User: What is the target, and where does the binder sit?

Model: The target is archaeal ribonuclease P protein component 2, part of the enzyme that trims precursor tRNA. The binder, a nanobody, sits against two helical stretches and their adjoining loops.

User: Here are the sequences, each numbered sequentially, without an antibody numbering scheme.

Target: MKNLLPSLRESNRYVAFELISNNKIDSKEVEKGLEKEILGFFGALELAKSSFKLINFKKDKGIIKVNRKYLSKLKAALTLTNNINNKKIMIKSLATSGILKKAKSRL

Starting nanobody: QVQLVESGGGLVQAGGSLRLSCAASGFTISNSDMHWYRQAPGKEREWVAAISSSGDRIHYADSVKGRFTISRDNAKNTVYLQMNSLKPEDTAVYYCNVPERVGYRVVAEYWGQGTQVTVSA

In silico complex, binder last:
């Protein structure tokens, strides 16, 4: 059996998502608030191990990168997050892919 | 002093069931999301399930979805993991965890000591 390259063995997952809210929320406020909610869910050590990165957030849609070991935990964090700055929100997962371009195509 | 104490582990045959409990003392769980993790021999700790403070939002790892049910009883300051249709690959030490927050700050991260679950073929 061929061994995979190290980068393939730690393969990333990209989750395309949409933020749904009845209130207008500034994009930078959402970005900071979402990062804080994910930090609170993961804890600092687990977040560092996850390689979490919010890649692209515009017009209430974006993409989050994590390594595949943390995909389920990320989805849980998105599901459990229901407010940012005391404003009610819902995060809808649009797509999950190992390829960034595929996740972007679903925005 | 804050403690999380897991119980309910044991030896069970494949297809069997166990119910784990995590009792908290020194803080009130009603404002916290609660998590279950597990660690199999020779493997890294793996996240299993989470339940929101109100109990209305729940999520499971794909490997346990449909077989495990997380619940909470805030009056008893306890979170549960009902594990059904157990498989040998569910063998692990199971831990409960809370990252305690004040606003957006994580002020502490609490872990229990773990409870052993062993599923024989």
């Amino acid at each position: 059996m061929k061994n995979l390259l190290p980068s393939l063995r730690e393969s990333n997952r990209y989750v395309a998502f949409e933020l749904i809210s009845n209130n207008k929320i500034d994009s930078k406020e959402v970005e900071k608030g979402l990062e804080k909610e994910i930090l609170g869910f993961f804890g600092a050590l687990e977040l560092a191990k996850s390689s979490f990165k919010l890649i692209n957030f515009k017009k209430d849609k974006g993409i989050i990168k994590v390594n595949r070991k943390y995909l389920s935990k990320l989805k849980a964090a998105l599901t459990l997050t229901n407010n940012i700055n005391n404003k009610k929100i819902m995060i809808k997962s649009l797509a999950t892919s190992g390829i960034l371009k595929k996740a972007k195509s679903r925005l | 002093q804050v403690q999380l104490v897991e119980s309910g582990g044991g030896l069970v045959q494949a297809g069997g069931s166990l119910r784990l409990s995590c009792a908290a003392s020194g803080f009130t769980i009603s404002n916290s999301d609660m998590h279950w993790y597990r660690q199999a021999p020779g493997k890294e700790r793996e996240w299993v399930a989470a339940i929101s403070s109100s109990g209305d939002r729940i999520h499971y790892a794909d490997s346990v979805k449909g077989r495990f049910t997380i619940s909470r009883d805030n009056a008893k300051n306890t979170v549960y993991l009902q594990m059904n249709s157990l498989k040998p690959e569910d063998t692990a030490v199971y831990y409960c965890n809370v990252p305690e927050r004040v606003g957006y700050r994580v002020v502490a991260e609490y872990w229990g000591q773990g409870t052993q679950v062993t599923v024989s073929a």

How are edits judged?

Model: Each variant is compared with the parent sequence, the best design so far. All structures and effects on binding are computed predictions, not measurements.

User: Would you expect P99I, in CDR3, to help the nanobody engage the target?

Model: Yes, it should help greatly, and this variant becomes the parent sequence. Pro99 has no steady contact, whereas Ile99 packs against target Phe42 and Gly43, probably because its branched hydrocarbon reaches farther. Binder Glu109 also meets Gly43, binder Val106 moves from target Gly40 to Leu39, and binder Asp33 loosens from target Leu80.

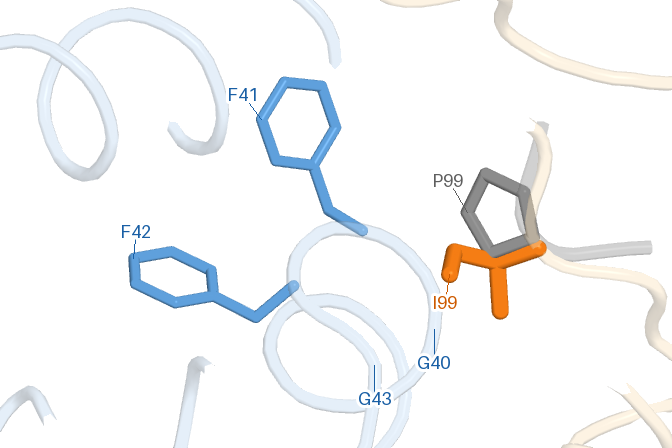
P99I beside target Phe42 and Gly43, with the old side chain gray, the new one orange and target residues blue. Here and below, any dashes link polar atoms that lie close in one sampled model; the text goes by what most predictions agree on, which may be fewer bonds.

User: If H59S in CDR2 were the only difference from the parent sequence, would binding remain the same?

Model: No, it is predicted to decrease. His59 lies against target Lys75 and Ala76, while the smaller serine reaches only Ala76. Binder Tyr37 gains contact with target Lys73, but that apparently cannot replace the ring.

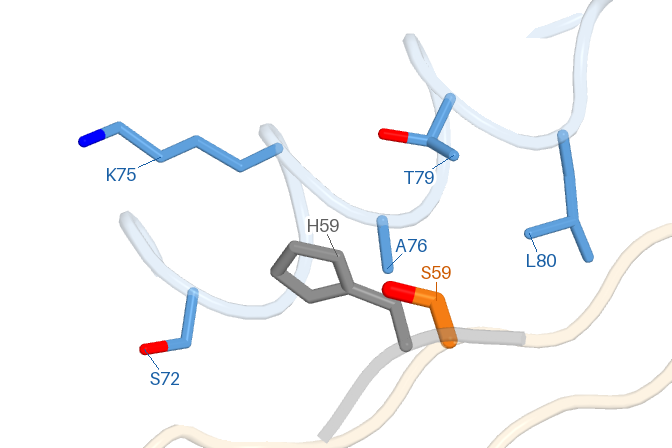
H59S near target Lys75 and Ala76.

User: Is a variant combining D33E, R57L and Y104W expected to keep, gain or lose binding?

Model: It is likely to lose binding. Glu33 in CDR1 settles against target Phe41, and Leu57 in CDR2 keeps arginine's contacts with target Leu80 and Asn82. In CDR3, Trp104 retains target Lys36 but loses tyrosine's packing on Glu37 and hydrogen bonds to Asn85. The missing hydroxyl may matter, though no edit is isolated.

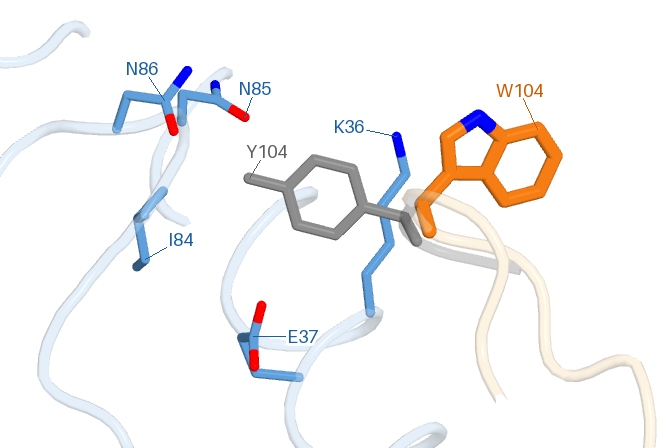
Y104W near target Lys36, Glu37 and Asn85.

User: Is the R57D variant predicted to be the better binder?

Model: No, it is predicted to be far worse, with no reliable placement on the target. Arg57 rests against target Leu80 and Asn82. Aspartate is much shorter and oppositely charged, so it probably suits that partly nonpolar surface poorly.

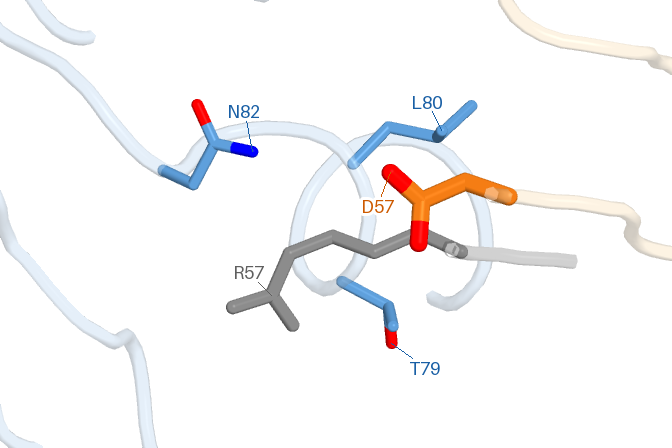
R57D near target Leu80 and Asn82.

User: Would you expect R101D, in CDR3, to help?

Model: No, it should hinder engagement severely. Arg101 forms a salt bridge with target Glu37 and packs against Gly40. The variant's position is uncertain, but aspartate would plausibly turn that attraction into repulsion.

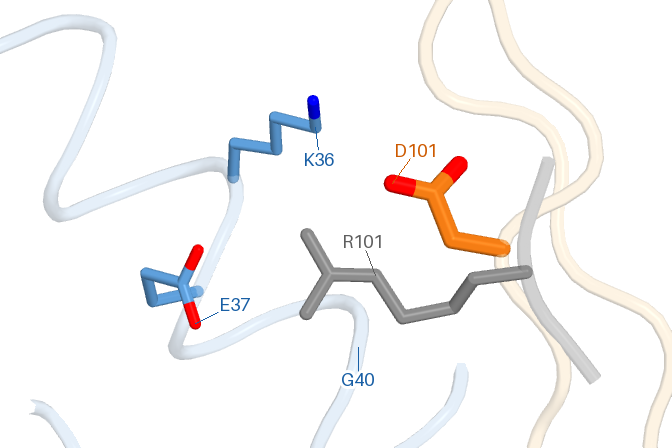
R101D near target Glu37 and Gly40.

User: With H59D alone, would binding remain the same?

Model: No, predicted binding falls. Like serine, aspartate keeps target Ala76 and loses Lys75, despite its complementary charge. Binder Tyr37 again meets target Lys73, while binder Ser52 leaves target Leu80. Covering this surface seems to matter more than matching its charge.

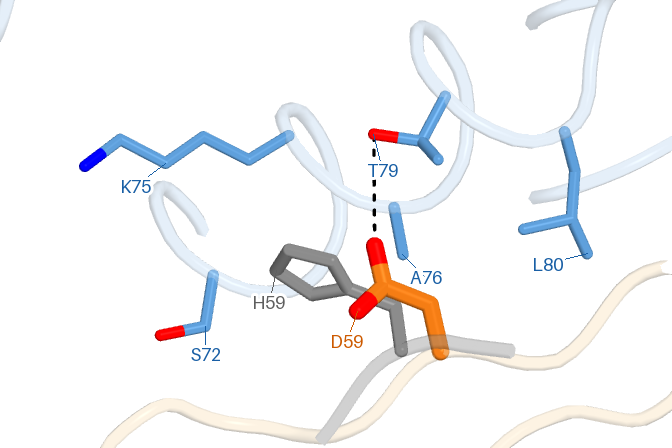
H59D near target Lys75 and Ala76.

User: Should H35V, H59I and V106D together keep, gain or lose binding?

Model: They are likely to lose a great deal, and no dependable complex emerges. In the parent sequence, His35 in CDR1 packs against target Phe41 and hydrogen-bonds to its backbone, His59 covers target Lys75 and Ala76, and Val106 in CDR3 touches target Leu39. Valine cannot make that side-chain hydrogen bond, and aspartate is a poor partner for leucine, but the effects cannot be separated.

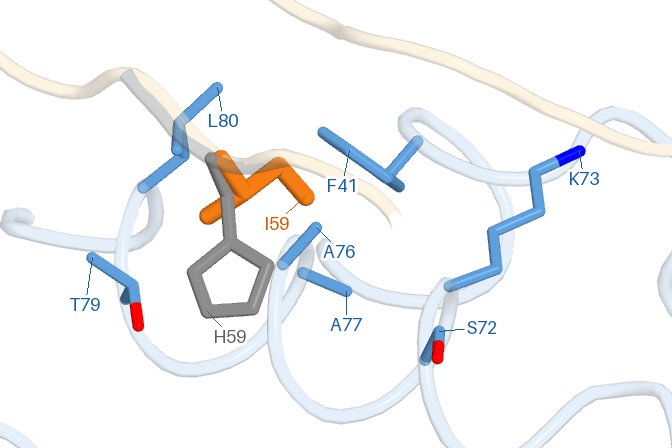
H59I near target Ala76, Thr79 and Leu80, with the variant laid onto the parent's pose.

User: Is the D33N variant predicted to be the better binder?

Model: Yes, it is predicted to be better and becomes the parent sequence. Both residues only graze target Phe41 and Leu80, so the contacts do not explain the gain. A neutral amide may be more comfortable than a carboxylate beside these hydrophobic residues.

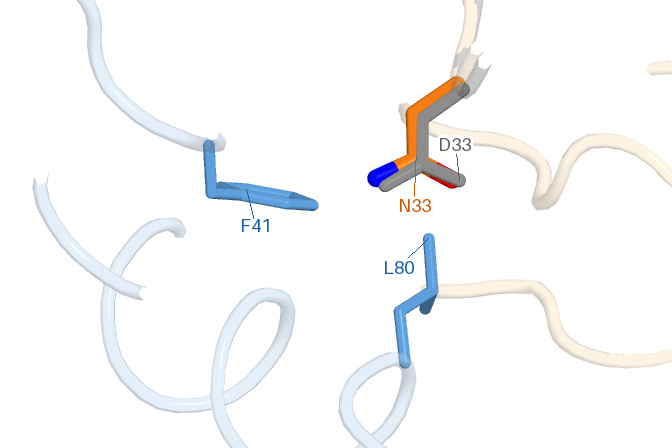
D33N near target Phe41 and Leu80.

User: Would you expect N33S to help?

Model: No, it should hinder engagement. Serine still brushes target Leu80 but loses asparagine's faint contact with Phe41. Neutrality alone seems insufficient, and reach may count too.

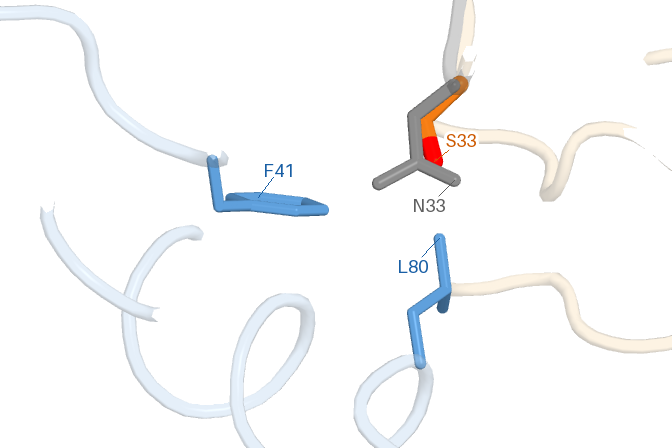
N33S near target Phe41 and Leu80.

User: If E109Y in CDR3 were the only change, would binding remain the same?

Model: No, it is predicted to drop sharply. Tyrosine keeps glutamate's contact with target Gly43 but loses the hydrogen bond to the Ala44 backbone. Although binder Asn33 gains target Leu80, binder His35 loses its bond to target Phe41, and binder Ile99 leaves target Phe42 and Gly43. Glutamate may therefore anchor its neighbours as well.

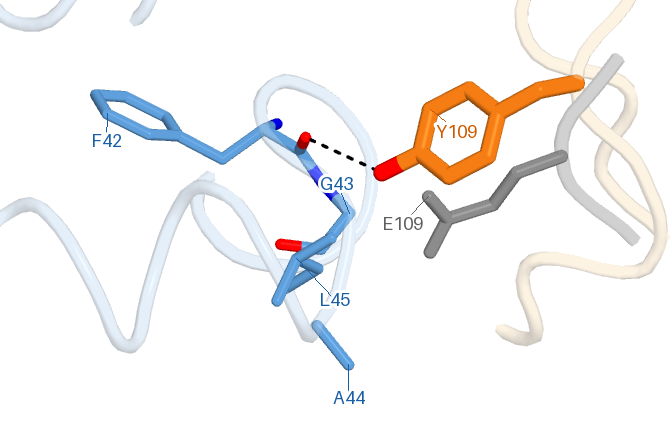
E109Y near target Gly43 and Ala44.

User: Are S52L, R57Y and V106Q together expected to keep, gain or lose binding?

Model: A heavy loss is likely, and the nanobody cannot be placed with confidence. In the parent sequence, Ser52 in CDR2 and Arg57 both pack against target Leu80, with Arg57 also bonding to its backbone and touching Asn82. Val106 meets target Leu39. Crowding around Leu80 or a polar group beside Leu39 could each be responsible.

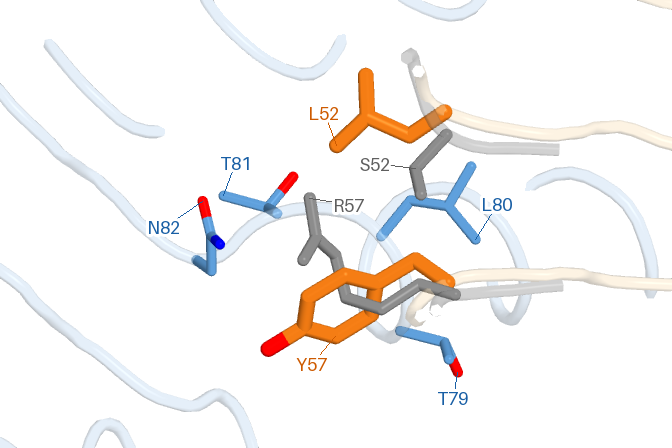
S52L and R57Y near target Leu80 and Asn82, with the variant laid onto the parent's pose.

User: Is a variant with I58T, H59Y and G103S predicted to be the better binder?

Model: Yes, it is predicted to be better, and all three edits enter the parent sequence. Tyr59 keeps target Lys75 and Ala76 and extends to Thr79. Thr58 in CDR2 only skims target Leu80, Ser103 in CDR3 has no steady contact, and binder Tyr104 loosens from target Lys36. The larger ring is a plausible contributor, but its share is not isolated.

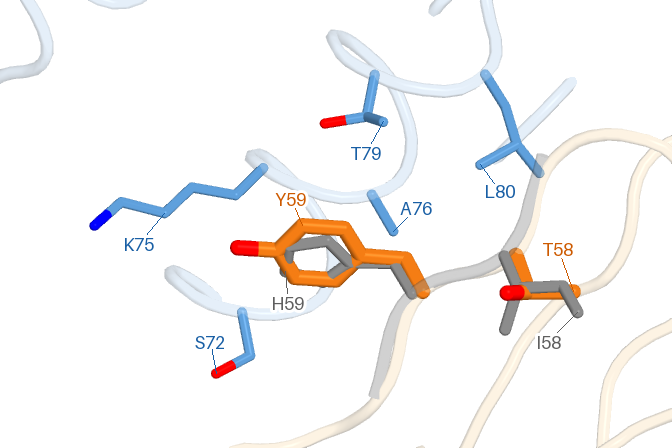
I58T and H59Y near target Lys75, Ala76, Thr79 and Leu80.

User: Would you expect Y59I to help?

Model: No, it should hinder engagement greatly. Isoleucine keeps target Ala76 and Thr79 and adds Leu80, but gives up Lys75. Binder Ser52 loses its packing on Leu80, and binder Arg57 its backbone bond there. A flat ring seems to fit better than a branched chain.

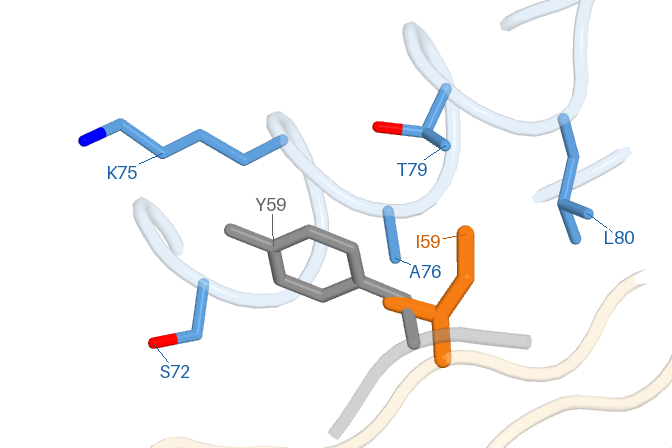
Y59I near target Lys75, Ala76, Thr79 and Leu80.

User: With only I51L, in CDR2, would binding remain the same?

Model: No, it is expected to decrease. Ile51 has a glancing contact with target Leu80, which leucine lacks. Binder Asn33 and Tyr37 gain hydrogen bonds to target Gly40 and Glu46, respectively, and binder Glu44 meets target Lys69, so the contacts do not explain the decline.

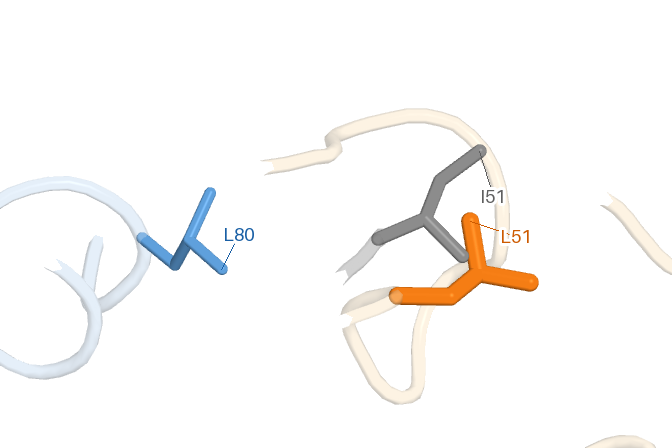
I51L near target Leu80.

User: In the current parent sequence, should N33S keep, gain or lose binding?

Model: It is likely to lose much of it. Asn33 now packs against target Phe41, which serine scarcely reaches, and new contact between binder Tyr37 and target Glu46 does not compensate. The penalty may be larger this time because there is firmer packing to lose.

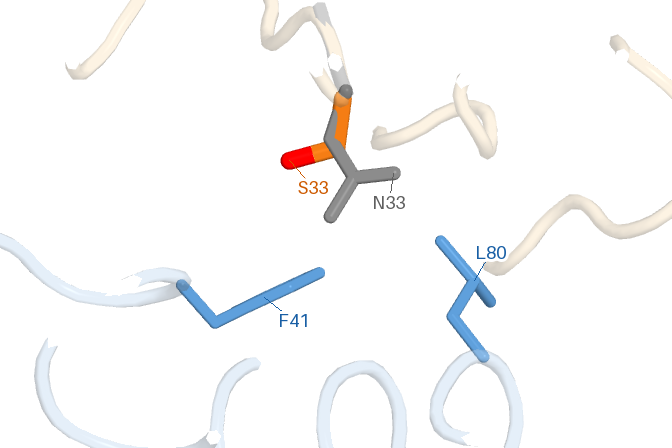
N33S near target Phe41 and Leu80.

User: Is the Y104L variant predicted to be the better binder?

Model: No, it is predicted to be worse. Tyr104 lightly touches target Lys36, Glu37, Asn83, Asn85 and Asn86, whereas leucine packs only against Lys36. Binder Arg101 leaves target Glu37 and Gly40, losing its salt bridge, and approaches the like-charged Lys36. Binder Val107 replaces Val106 against target Leu39. Tyrosine may help keep CDR3 in position.

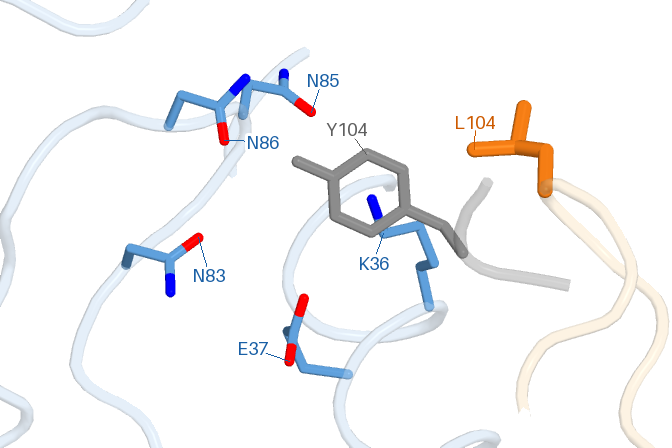
Y104L near target Lys36, Glu37 and Asn85.

User: Would you expect N33A, R57K and Y104F together to help?

Model: No, they should hinder engagement severely, and no trustworthy pose results. The edits remove the amide against target Phe41, the arginine that bonds to target Leu80, and the hydroxyl of a tyrosine near target Asn85. Even mild-looking substitutions may add up, though none can be singled out.

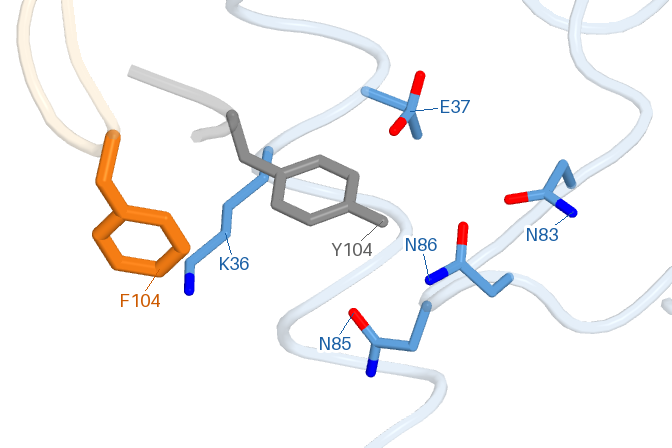
Y104F near target Lys36, Glu37 and Asn85, with the variant laid onto the parent's pose.

User: If S52P were the only difference, would binding remain the same?

Model: No, predicted binding falls steeply. Proline still touches target Leu80, but the nanobody shifts. Framework Trp47 leaves target Ala76, and binder Arg57 loses both target Asn82 and its bond to the Leu80 backbone. Proline's rigid ring may distort CDR2.

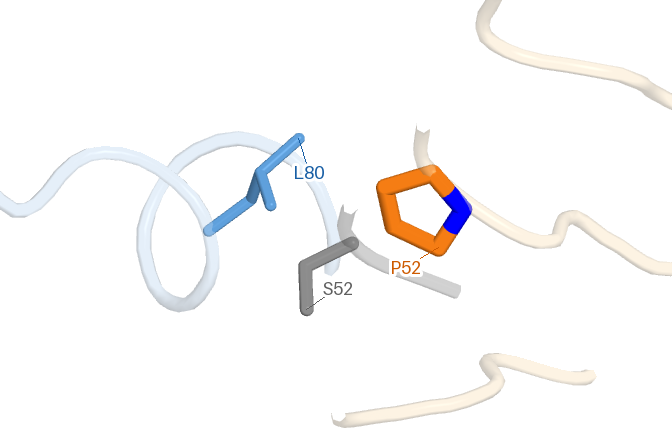
S52P near target Leu80.

User: Is the I51V variant expected to keep, gain or lose binding?

Model: It is likely to keep it, and the parent sequence stays unchanged. Valine grazes target Leu80 just as isoleucine does. Both branch at the beta carbon, unlike leucine, so that shape may support the loop.

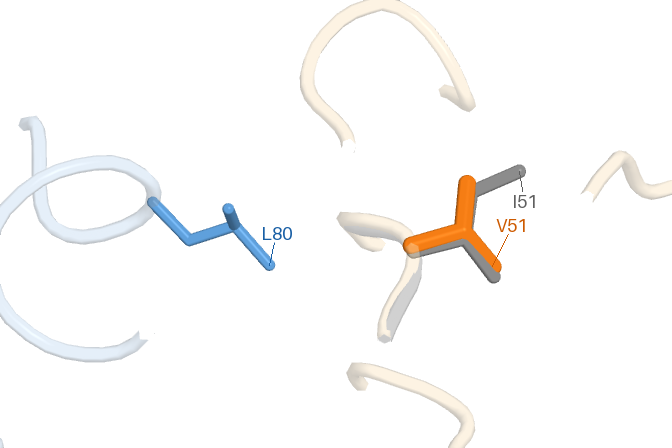
I51V near target Leu80.

User: Which design is best overall?

Model: The one carrying D33N, I58T, H59Y, P99I and G103S. It has a confidently modelled interface and is predicted to bind far better than the start.

Final nanobody: QVQLVESGGGLVQAGGSLRLSCAASGFTISNSNMHWYRQAPGKEREWVAAISSSGDRTYYADSVKGRFTISRDNAKNTVYLQMNSLKPEDTAVYYCNVIERVSYRVVAEYWGQGTQVTVSA

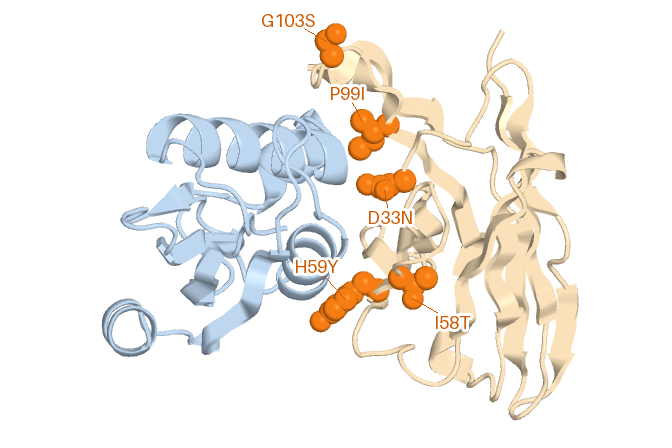
The final complex, with the target pale blue, the binder pale orange and side chains that differ from the start as orange spheres.

User: What does this target want from a binder?

Model: Around target Phe41 to Ala44, the predictions favor hydrophobic Ile99 for packing, a neutral amide at binder position 33, and His35 and Glu109 for hydrogen bonds to the target backbone. Nearby, they favor positive Arg101 opposite target Glu37, with Tyr104 in support and nonpolar Val106 against target Leu39.

Along the other helix, they favor an aromatic ring at binder position 59 across target Lys75, Ala76 and Thr79, with framework Trp47 alongside. Target Leu80 is best served by small Ser52 and long Arg57, backed by isoleucine or valine at binder position 51.

The predictions argue against aspartate at binder positions 57, 59 and 101, serine at 33 and 59, isoleucine at 59, leucine at 51 and 104, proline at 52 and tyrosine at 109. New contacts seldom appear to repay the loss of an established salt bridge or backbone hydrogen bond.